The surface that the binder covers is a broad, strand-built face of the target, with phenylalanines and other greasy side chains through its middle and acidic residues toward its edges. The target is Group-specific protein, from Bacillales, and the stretch used here may be only one domain of it. Structures and outcomes alike are computed, not measured: each effect is read from a structure prediction model's score for the interface.

Target sequence: MLSSNKNGCDDNCPPRPLTENEQSLTFSNCVPVSGTSSTTGNIVFTADPEIDVTMIGSFESTNGVGFNALIVFNSRPSMNLNVPPVDSATFIFNDIREIALFSLVGGQEYTGIFKYKVSFTFEA
Starting binder: SEELREAVEIAEEAFRAAEEAAAEGEEGEVEAVIRVYIPSDLEFQRFAMRFLRRINRKSKRFANSIEVEAIRGGPGEPDTLRLKVRPRRNR

Predicted complex (target, then binder):
């Protein structure tokens, strides 16, 4: 059976309309995620050091094991986002350096979907 | 990397095509498809960010809006970056 790519990975968030003078660059991604460790982070996003992005993102847990997303920022304290089993969490942040996932139950595999869109702003 | 350089060239061709379409009065998006072989999800994401950095520098002259969508392939299949480029209207 052909594995269809990443069922449940849809991007239904249309971008905001632009005026003729606005310029935007966006990137969207949808990634199945999984892991077993509650102490070793599974890195699922790394920012490029030369650009700052604003991310609109969501995590969805797809099994009975939830996970935490640790959002590491460049210039402020990290934030922990809890994603309970078969539940979801959404966020909007800039200044993200890295995002890593941790199982809520060590040794048990969480599964989920990470959907996000990043936006870049041109600097003059 | 060679793959990054090739990806940027494809994007530049799309930017030029969008500019030509706008000059002819067309109001559509120009699409381009870039295939890459990067098995690691994280390394693919890193590649995508470097790609975005590079085209961000080049797009200032050509396009009003660029949307890039990642489409991950199955095992043994390439991943895809799909670009939708909306040309700058000169009015």

The starting binder grips in two ways. Its second helix lays Leu42, Gln45, Met49 and Leu52 over target residues including Phe27, Val44 and Phe45, while Arg53 forms salt bridges with the target's Asp48 and Glu50. Its second strand, through residues 64 to 70, pairs backbone to backbone with the target's Ser24, Thr26 and Ser28. Each design below mutates the template, meaning the best binder so far, and replaces it only if predicted to bind better.

With S59K and R89Y, the predicted hold of the binder on the target loosens greatly. In the template, Ser59 sits on helix 2 and its backbone hydrogen-bonds to the target's Gln23; Lys59 instead reaches the backbone of the target's Ser24 with its side chain. Arg89, in a loop, only grazes the target's Glu20, and Tyr89 touches nothing steadily. One hydrogen bond replaces another, so the contacts don't account for so large a drop.

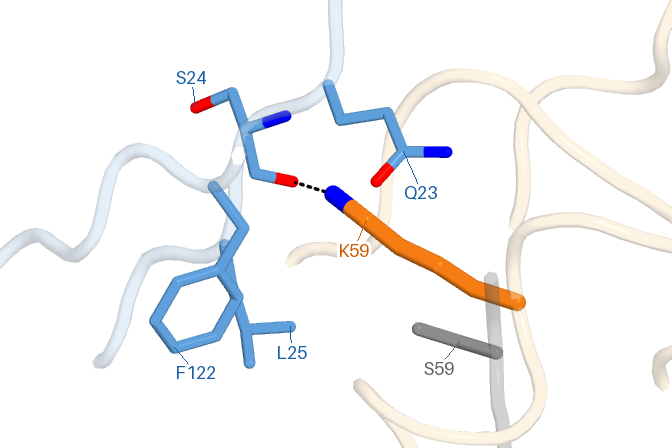
Close-up of S59K near the target's Gln23, Ser24, Leu25 and Phe122, with the old side chain gray, the new one orange and the target's residues blue. In every panel, a dashed line is a polar contact in that particular model; the discussion ignores those that don't recur across predictions.

Variant L42S + L81I, scored against the target: a large predicted loss in affinity. Leu42 of the template packs on the target's Ile43, Val44 and Phe45, whereas Leu81 merely brushes Phe27. The model finds no dependable placement for the new binder, so its contacts can't be read. Small, polar serine probably makes a poor substitute for leucine on such a greasy patch.

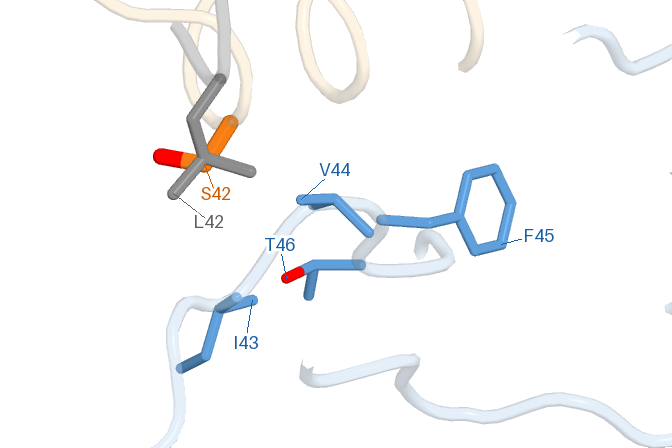
Close-up of L42S beside the target's Ile43, Val44, Phe45 and Thr46.

Put simply, N64D and I66T together make this binder stick to the target more tightly, by prediction, and the design becomes the template. The gain is not visible in the contacts. Asn64 uses its side chain to hydrogen-bond to the backbones of the target's Glu20 and Glu22; Asp64 gives that up and touches the target only lightly. Thr66 keeps Ile66's backbone pairing with Ser24 and Thr26 and its packing on Leu25. Elsewhere, Asn56 loses Phe122. Neither mutation can be credited alone.

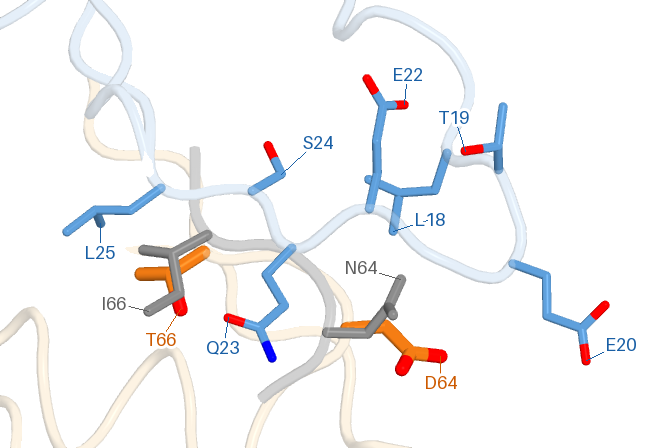
Close-up of I66T and N64D near target residues including Glu20, Glu22, Ser24 and Leu25.

For this binder, N56L with R88H is predicted to hinder binding badly. Asn56, on helix 2, packs on the target's Leu25 and Phe120, and Arg88 lightly touches Gln23. No trustworthy pose emerges for the variant. Leucine might look like a natural partner for those two greasy residues, yet the pair of mutations fails, and the contacts don't say why.

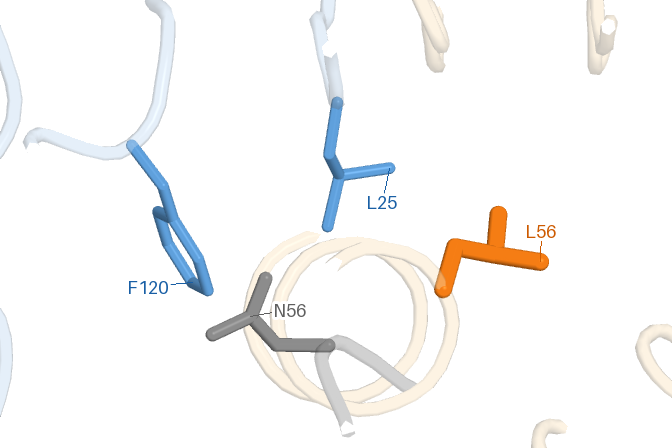
Close-up of N56L, laid onto the earlier design's pose, with the target's Leu25 and Phe120.

M49Y plus S65A seems to diminish predicted affinity, and by a wide margin. Met49 packs on the target's Phe45; Tyr49 moves to Asp48 and Ile51, while Ala65 gains packing on Leu18. The whole binder shifts, costing Gln45 its hydrogen bond to the backbone of Thr46, Leu52 its packing on Phe27 and Arg53 its packing on Glu50. Tyrosine's bulk may be too much for methionine's place.

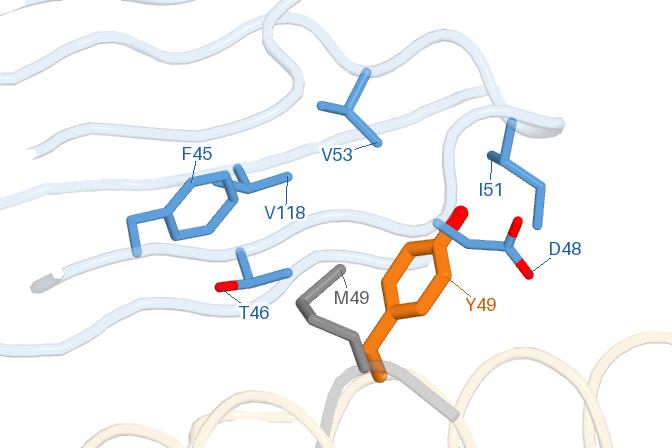
Close-up of M49Y near target residues including Phe45, Asp48 and Ile51.

With L81F and R82K, the binder's predicted hold on the target loosens greatly. Both residues lie on strand 3, at the margin of the interface: Leu81 just brushes the target's Phe27, and Arg82 has no steady contact. The model can't place this variant with confidence. So little is touched here beforehand that the contacts offer no explanation.

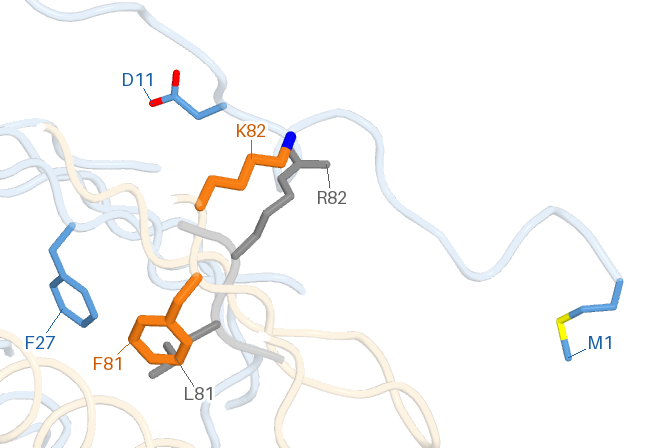
Close-up of L81F and R82K, with the target's Met1, Asp11 and Phe27.

Variant N56R + T66I, scored against the target: a large predicted loss in affinity. Arg56 leaves the target's Leu25 and Phe120 for Phe122. Ile66 keeps its backbone bond with Ser24 but loses the one with Thr26 and the packing on Leu25, which Ile55 also gives up. New contacts from Lys60 to Ala124 and from the backbone of Ala63 to Gln23 don't compensate. Arginine's charge and length may suit the greasy spot under Asn56 poorly.

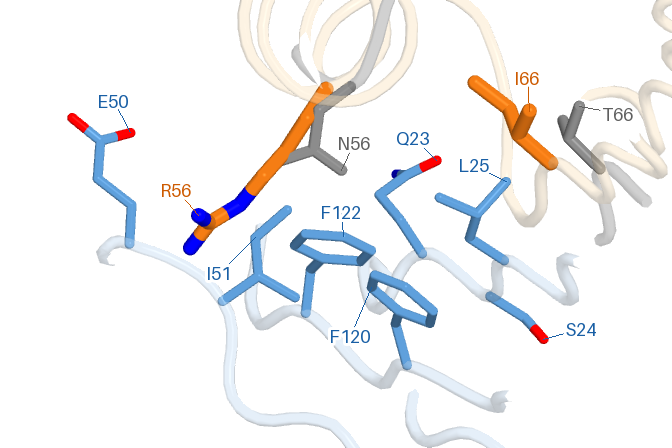
Close-up of T66I and N56R near target residues including Ser24, Leu25, Phe120 and Phe122.

Put simply, M49L and A70G together are predicted to make this binder stick to the target more tightly, and this design is the new template. Leu49 keeps Met49's packing on the target's Phe45 and adds Ala47 and Asp48. Gly70 loses alanine's packing on Phe27 and Asn29 but keeps its backbone pairing with Ser28. The backbone of Lys60 also gains a hydrogen bond to Gln23. Leucine's broader contact may be part of the reason, though the two mutations aren't separated.

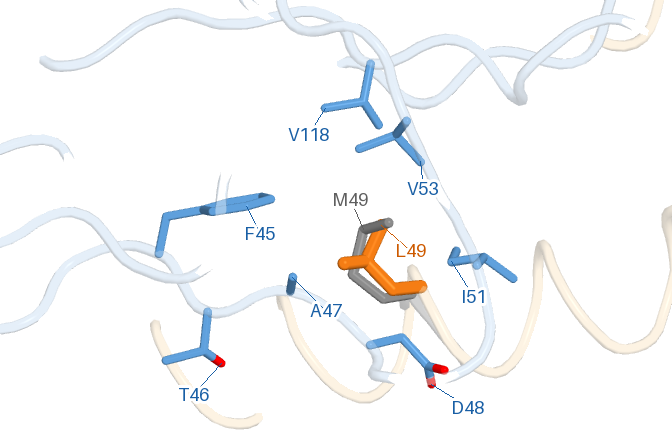
Close-up of M49L near target residues including Phe45, Ala47 and Asp48.

For this binder, Q45R with N56R is predicted to hinder binding severely. Gln45 packs on the target's Phe45 and its side chain hydrogen-bonds to the backbone of Thr46. Arg45 touches more, packing on Phe27, Phe45 and Tyr116 and hydrogen-bonding to Tyr116 and the backbone of Val44. But Arg56 again trades Leu25 and Phe120 for Phe122, and Leu42, Arg46 and Leu49 each lose a contact. The larger arginines may disturb their neighbors; more contacts at one position don't guarantee a better binder.

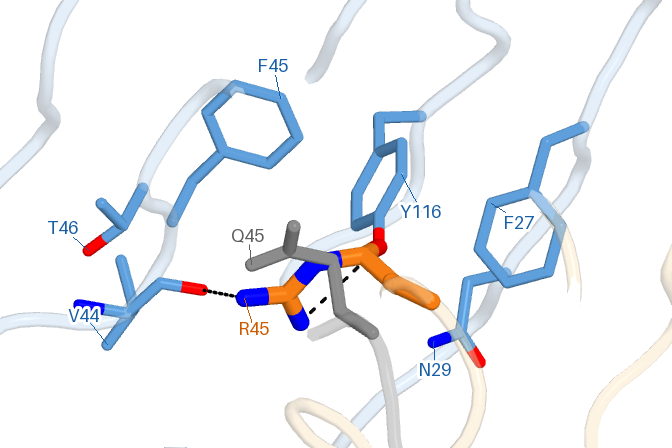
Close-up of Q45R near target residues including Phe27, Phe45, Thr46 and Tyr116.

L42N plus I55L seems to diminish predicted affinity greatly. Asn42 only grazes the target's Ile43, Val44 and Phe45, where Leu42 packs firmly, and Leu55 loses Ile55's hold on Leu25. The pose shifts, and contacts from Arg46, Leu49 and Lys60 go too. Asparagine's polarity is a likely handicap on this greasy patch.

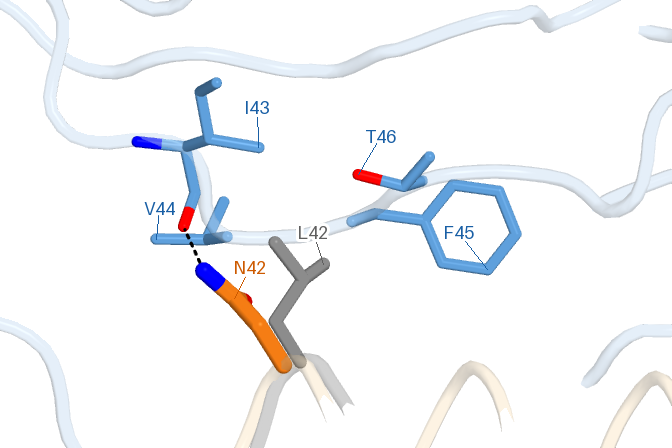
Close-up of L42N beside the target's Ile43, Val44, Phe45 and Thr46.

With K60P and A63P, the predicted hold of the binder on the target loosens plainly. Lys60 forms a salt bridge with the target's Glu123, and the backbones of Lys60 and Ala63 both hydrogen-bond to Gln23. The two prolines only graze Gln23. Phe62 picks up a backbone bond to Gln23 and packs on Phe122, but uncharged proline can't replace lysine's pairing with Glu123, which may explain part of the loss.

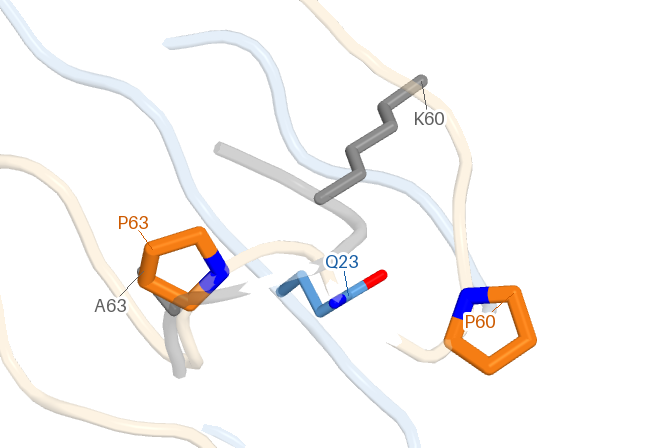
Close-up of K60P and A63P at the target's Gln23, with the old binder laid onto the new pose.

Variant S59Y + V68Y, scored against the target: a large predicted loss in affinity. Ser59 sits lightly against the target's Gln23, Ser24 and Leu25. Val68, in the pairing strand, bonds through its backbone with Thr26 and Ser28 and packs on Phe27. No reliable pose results. Tyrosine is much bulkier than serine or valine, so crowding is a plausible cause.

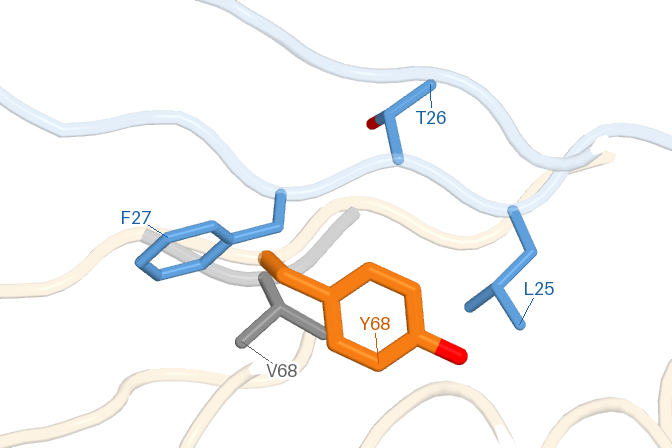
Close-up of V68Y, laid onto the earlier design's pose, with the target's Leu25, Thr26 and Phe27.

Put simply, L49M and E67T together make this binder stick to the target far less tightly, by prediction. Met49 packs on the target's Phe27 and gives up Leu49's contacts with Phe45, Ala47 and Asp48. Thr67 touches Thr26 as faintly as Glu67 does. Both residues at position 49 are greasy, so shape may matter here as well as polarity.

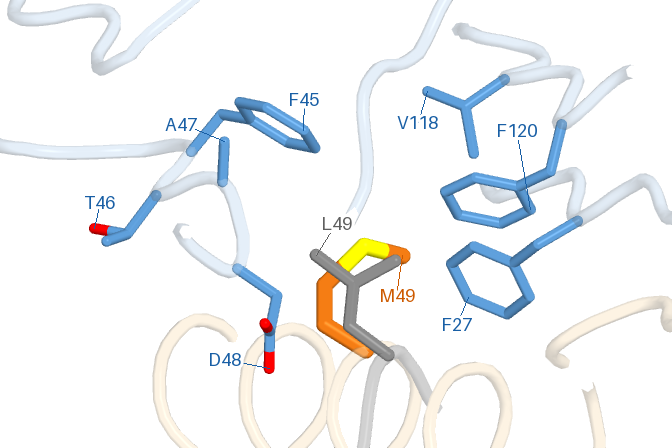
Close-up of L49M near target residues including Phe27, Phe45, Ala47 and Asp48.

For this binder, D64W with E67I is predicted to hinder binding severely. Asp64 pairs backbone to backbone with the target's Ser24, and Glu67 barely meets Thr26. The variant has no pose worth reading. Tryptophan is far larger than aspartate and uncharged, and may not be tolerated at this end of the strand.

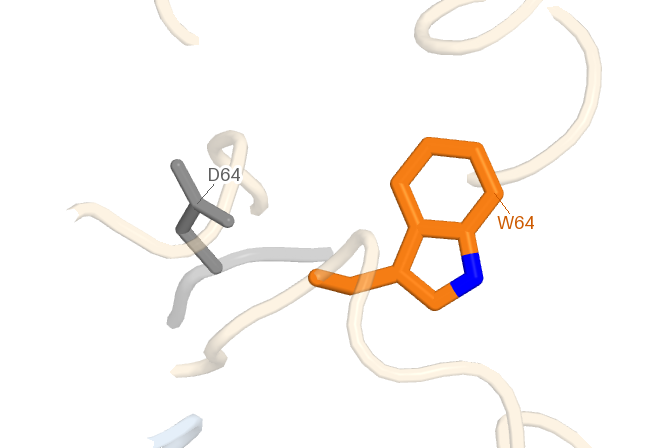
Close-up of D64W, laid onto the earlier design's pose, where no target residue is close enough to be drawn.

L49Y plus S65L seems to diminish predicted affinity greatly. Leu49 packs on the target's Phe45, Ala47 and Asp48, and Ser65 lightly touches Ser24. The model offers no dependable pose for the mutant. As with the earlier tyrosine at this position, bulk is a reasonable suspect.

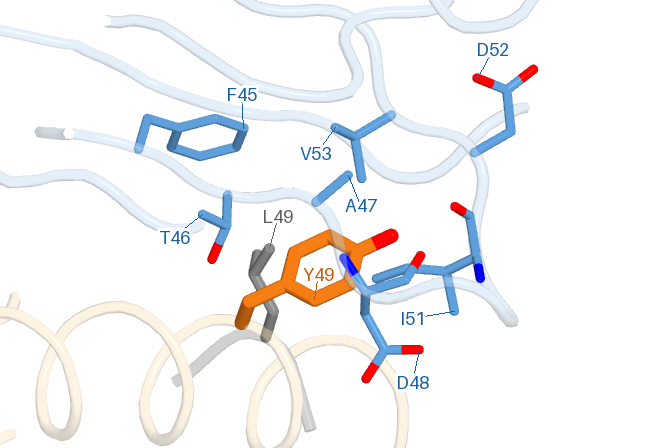
Close-up of L49Y, laid onto the earlier design's pose, near target residues including Phe45, Ala47 and Asp48.

With Q45I and T66I, the predicted hold of the binder on the target loosens greatly. Ile45 still packs on the target's Phe45 but loses glutamine's hydrogen bond to the backbone of Thr46, which its hydrocarbon side chain can't make. Ile66 keeps all of Thr66's contacts. Asp41 also loses Val31, and the backbone of Lys60 loses Gln23.

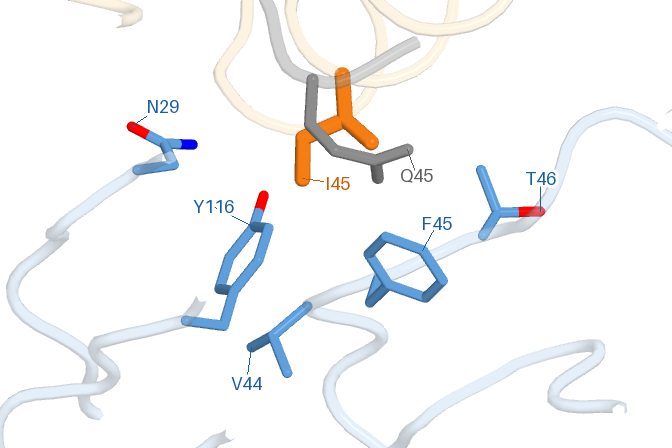
Close-up of Q45I near target residues including Val44, Phe45 and Thr46.

Variant R53N + K60L, scored against the target: a large predicted loss in affinity. Arg53 bridges the target's Asp48 and Glu50, and Lys60 bridges Glu123. Asn53 keeps only the packing on Ile51, and Leu60 just skims Ser24 and Phe122. Neutral side chains can't form these salt bridges, which probably matters on so acidic an edge.

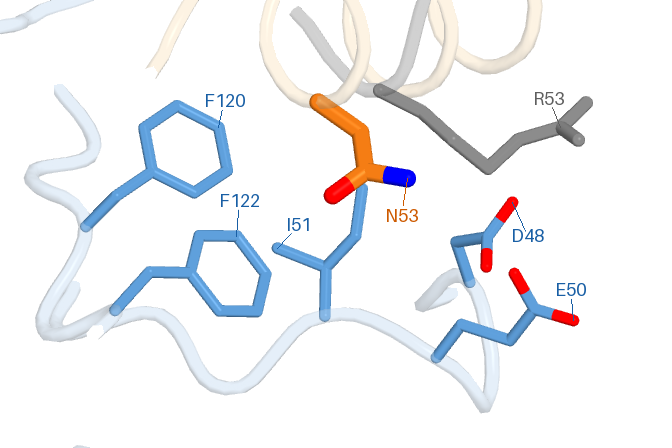
Close-up of R53N near target residues including Asp48, Glu50 and Ile51.

Put simply, L42Y and E67Q together make this binder stick to the target far less tightly, by prediction. Tyr42 packs on the target's Thr46 instead of Ile43, Val44 and Phe45, while Gln67 touches Thr26 as weakly as before. Arg46 and Lys60 each lose a hydrogen bond. Tyrosine, larger and more polar than leucine, seems not to settle on the same patch.

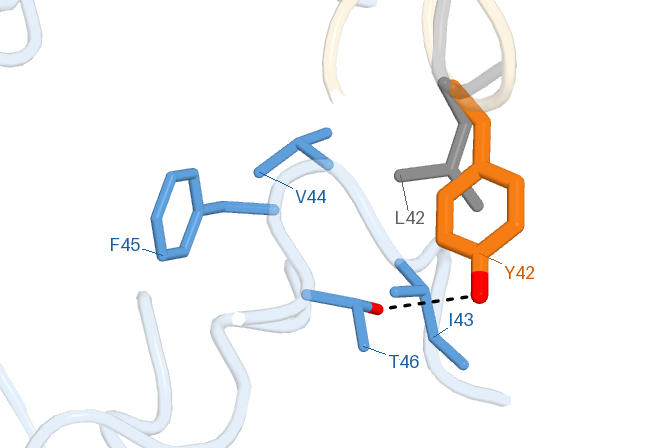
Close-up of L42Y beside the target's Ile43, Val44, Phe45 and Thr46.

For this binder, Q45I with K60E is predicted to hinder binding plainly. Ile45 again keeps the target's Phe45 but loses the bond to the backbone of Thr46. Glu60 packs on Phe122 and gives up lysine's salt bridge with Glu123, as expected when a negative side chain replaces a positive one near an acidic residue.

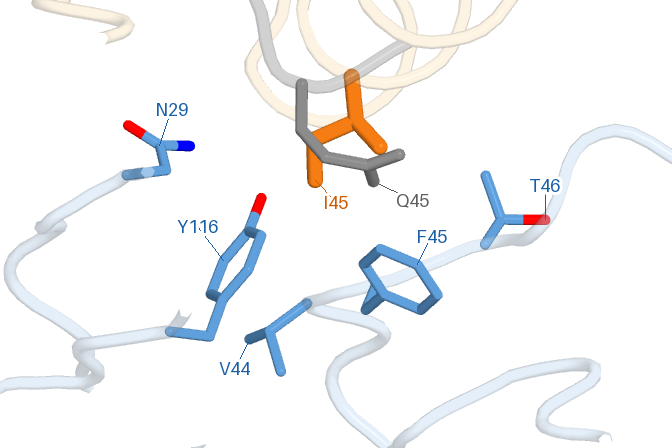
Close-up of Q45I near target residues including Val44, Phe45 and Thr46.

The best design overall is therefore the one carrying N64D, I66T, M49L and A70G, predicted to bind far better than the starting binder.

Final binder: SEELREAVEIAEEAFRAAEEAAAEGEEGEVEAVIRVYIPSDLEFQRFALRFLRRINRKSKRFADSTEVEGIRGGPGEPDTLRLKVRPRRNR

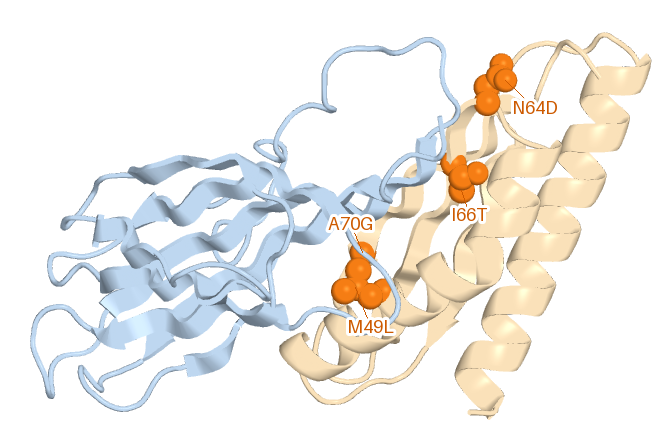
The whole final complex, with the target pale blue, the binder pale orange and the side chains that differ from the start shown as orange spheres.

What this target wants, as far as the predictions go, is a greasy helix face flanked by positive charge, beside a strand that pairs cleanly. Since every design carries two mutations, each lesson below is a lean, not a proof. At position 42 the predictions favor leucine against the target's Ile43, Val44 and Phe45; serine, asparagine and tyrosine all appear in much weaker designs. At 49 they favor leucine over methionine, and tyrosine fares badly in both its designs. Position 45 seems to need a side chain that packs on Phe45 and also hydrogen-bonds to the backbone of Thr46, as glutamine does; isoleucine manages only the first, and arginine does not help despite its extra contacts.

Positive charge looks valuable at 53, facing Asp48 and Glu50, and at 60, facing Glu123, so neutral or negative replacements there are best avoided. Asparagine at 56 is worth keeping, since designs with leucine or arginine there do much worse, though the contacts don't fully explain it. Along the strand, aspartate at 64, threonine at 66 and glycine at 70 belong to the best design, with their separate shares unknown. Bulky aromatics at 59, 64 and 68 appear only in designs that lose a dependable pose, so small or slim side chains are the safer choice there. Even positions that scarcely touch the target, such as 81 and 82, deserve caution: changing both together is predicted to be costly.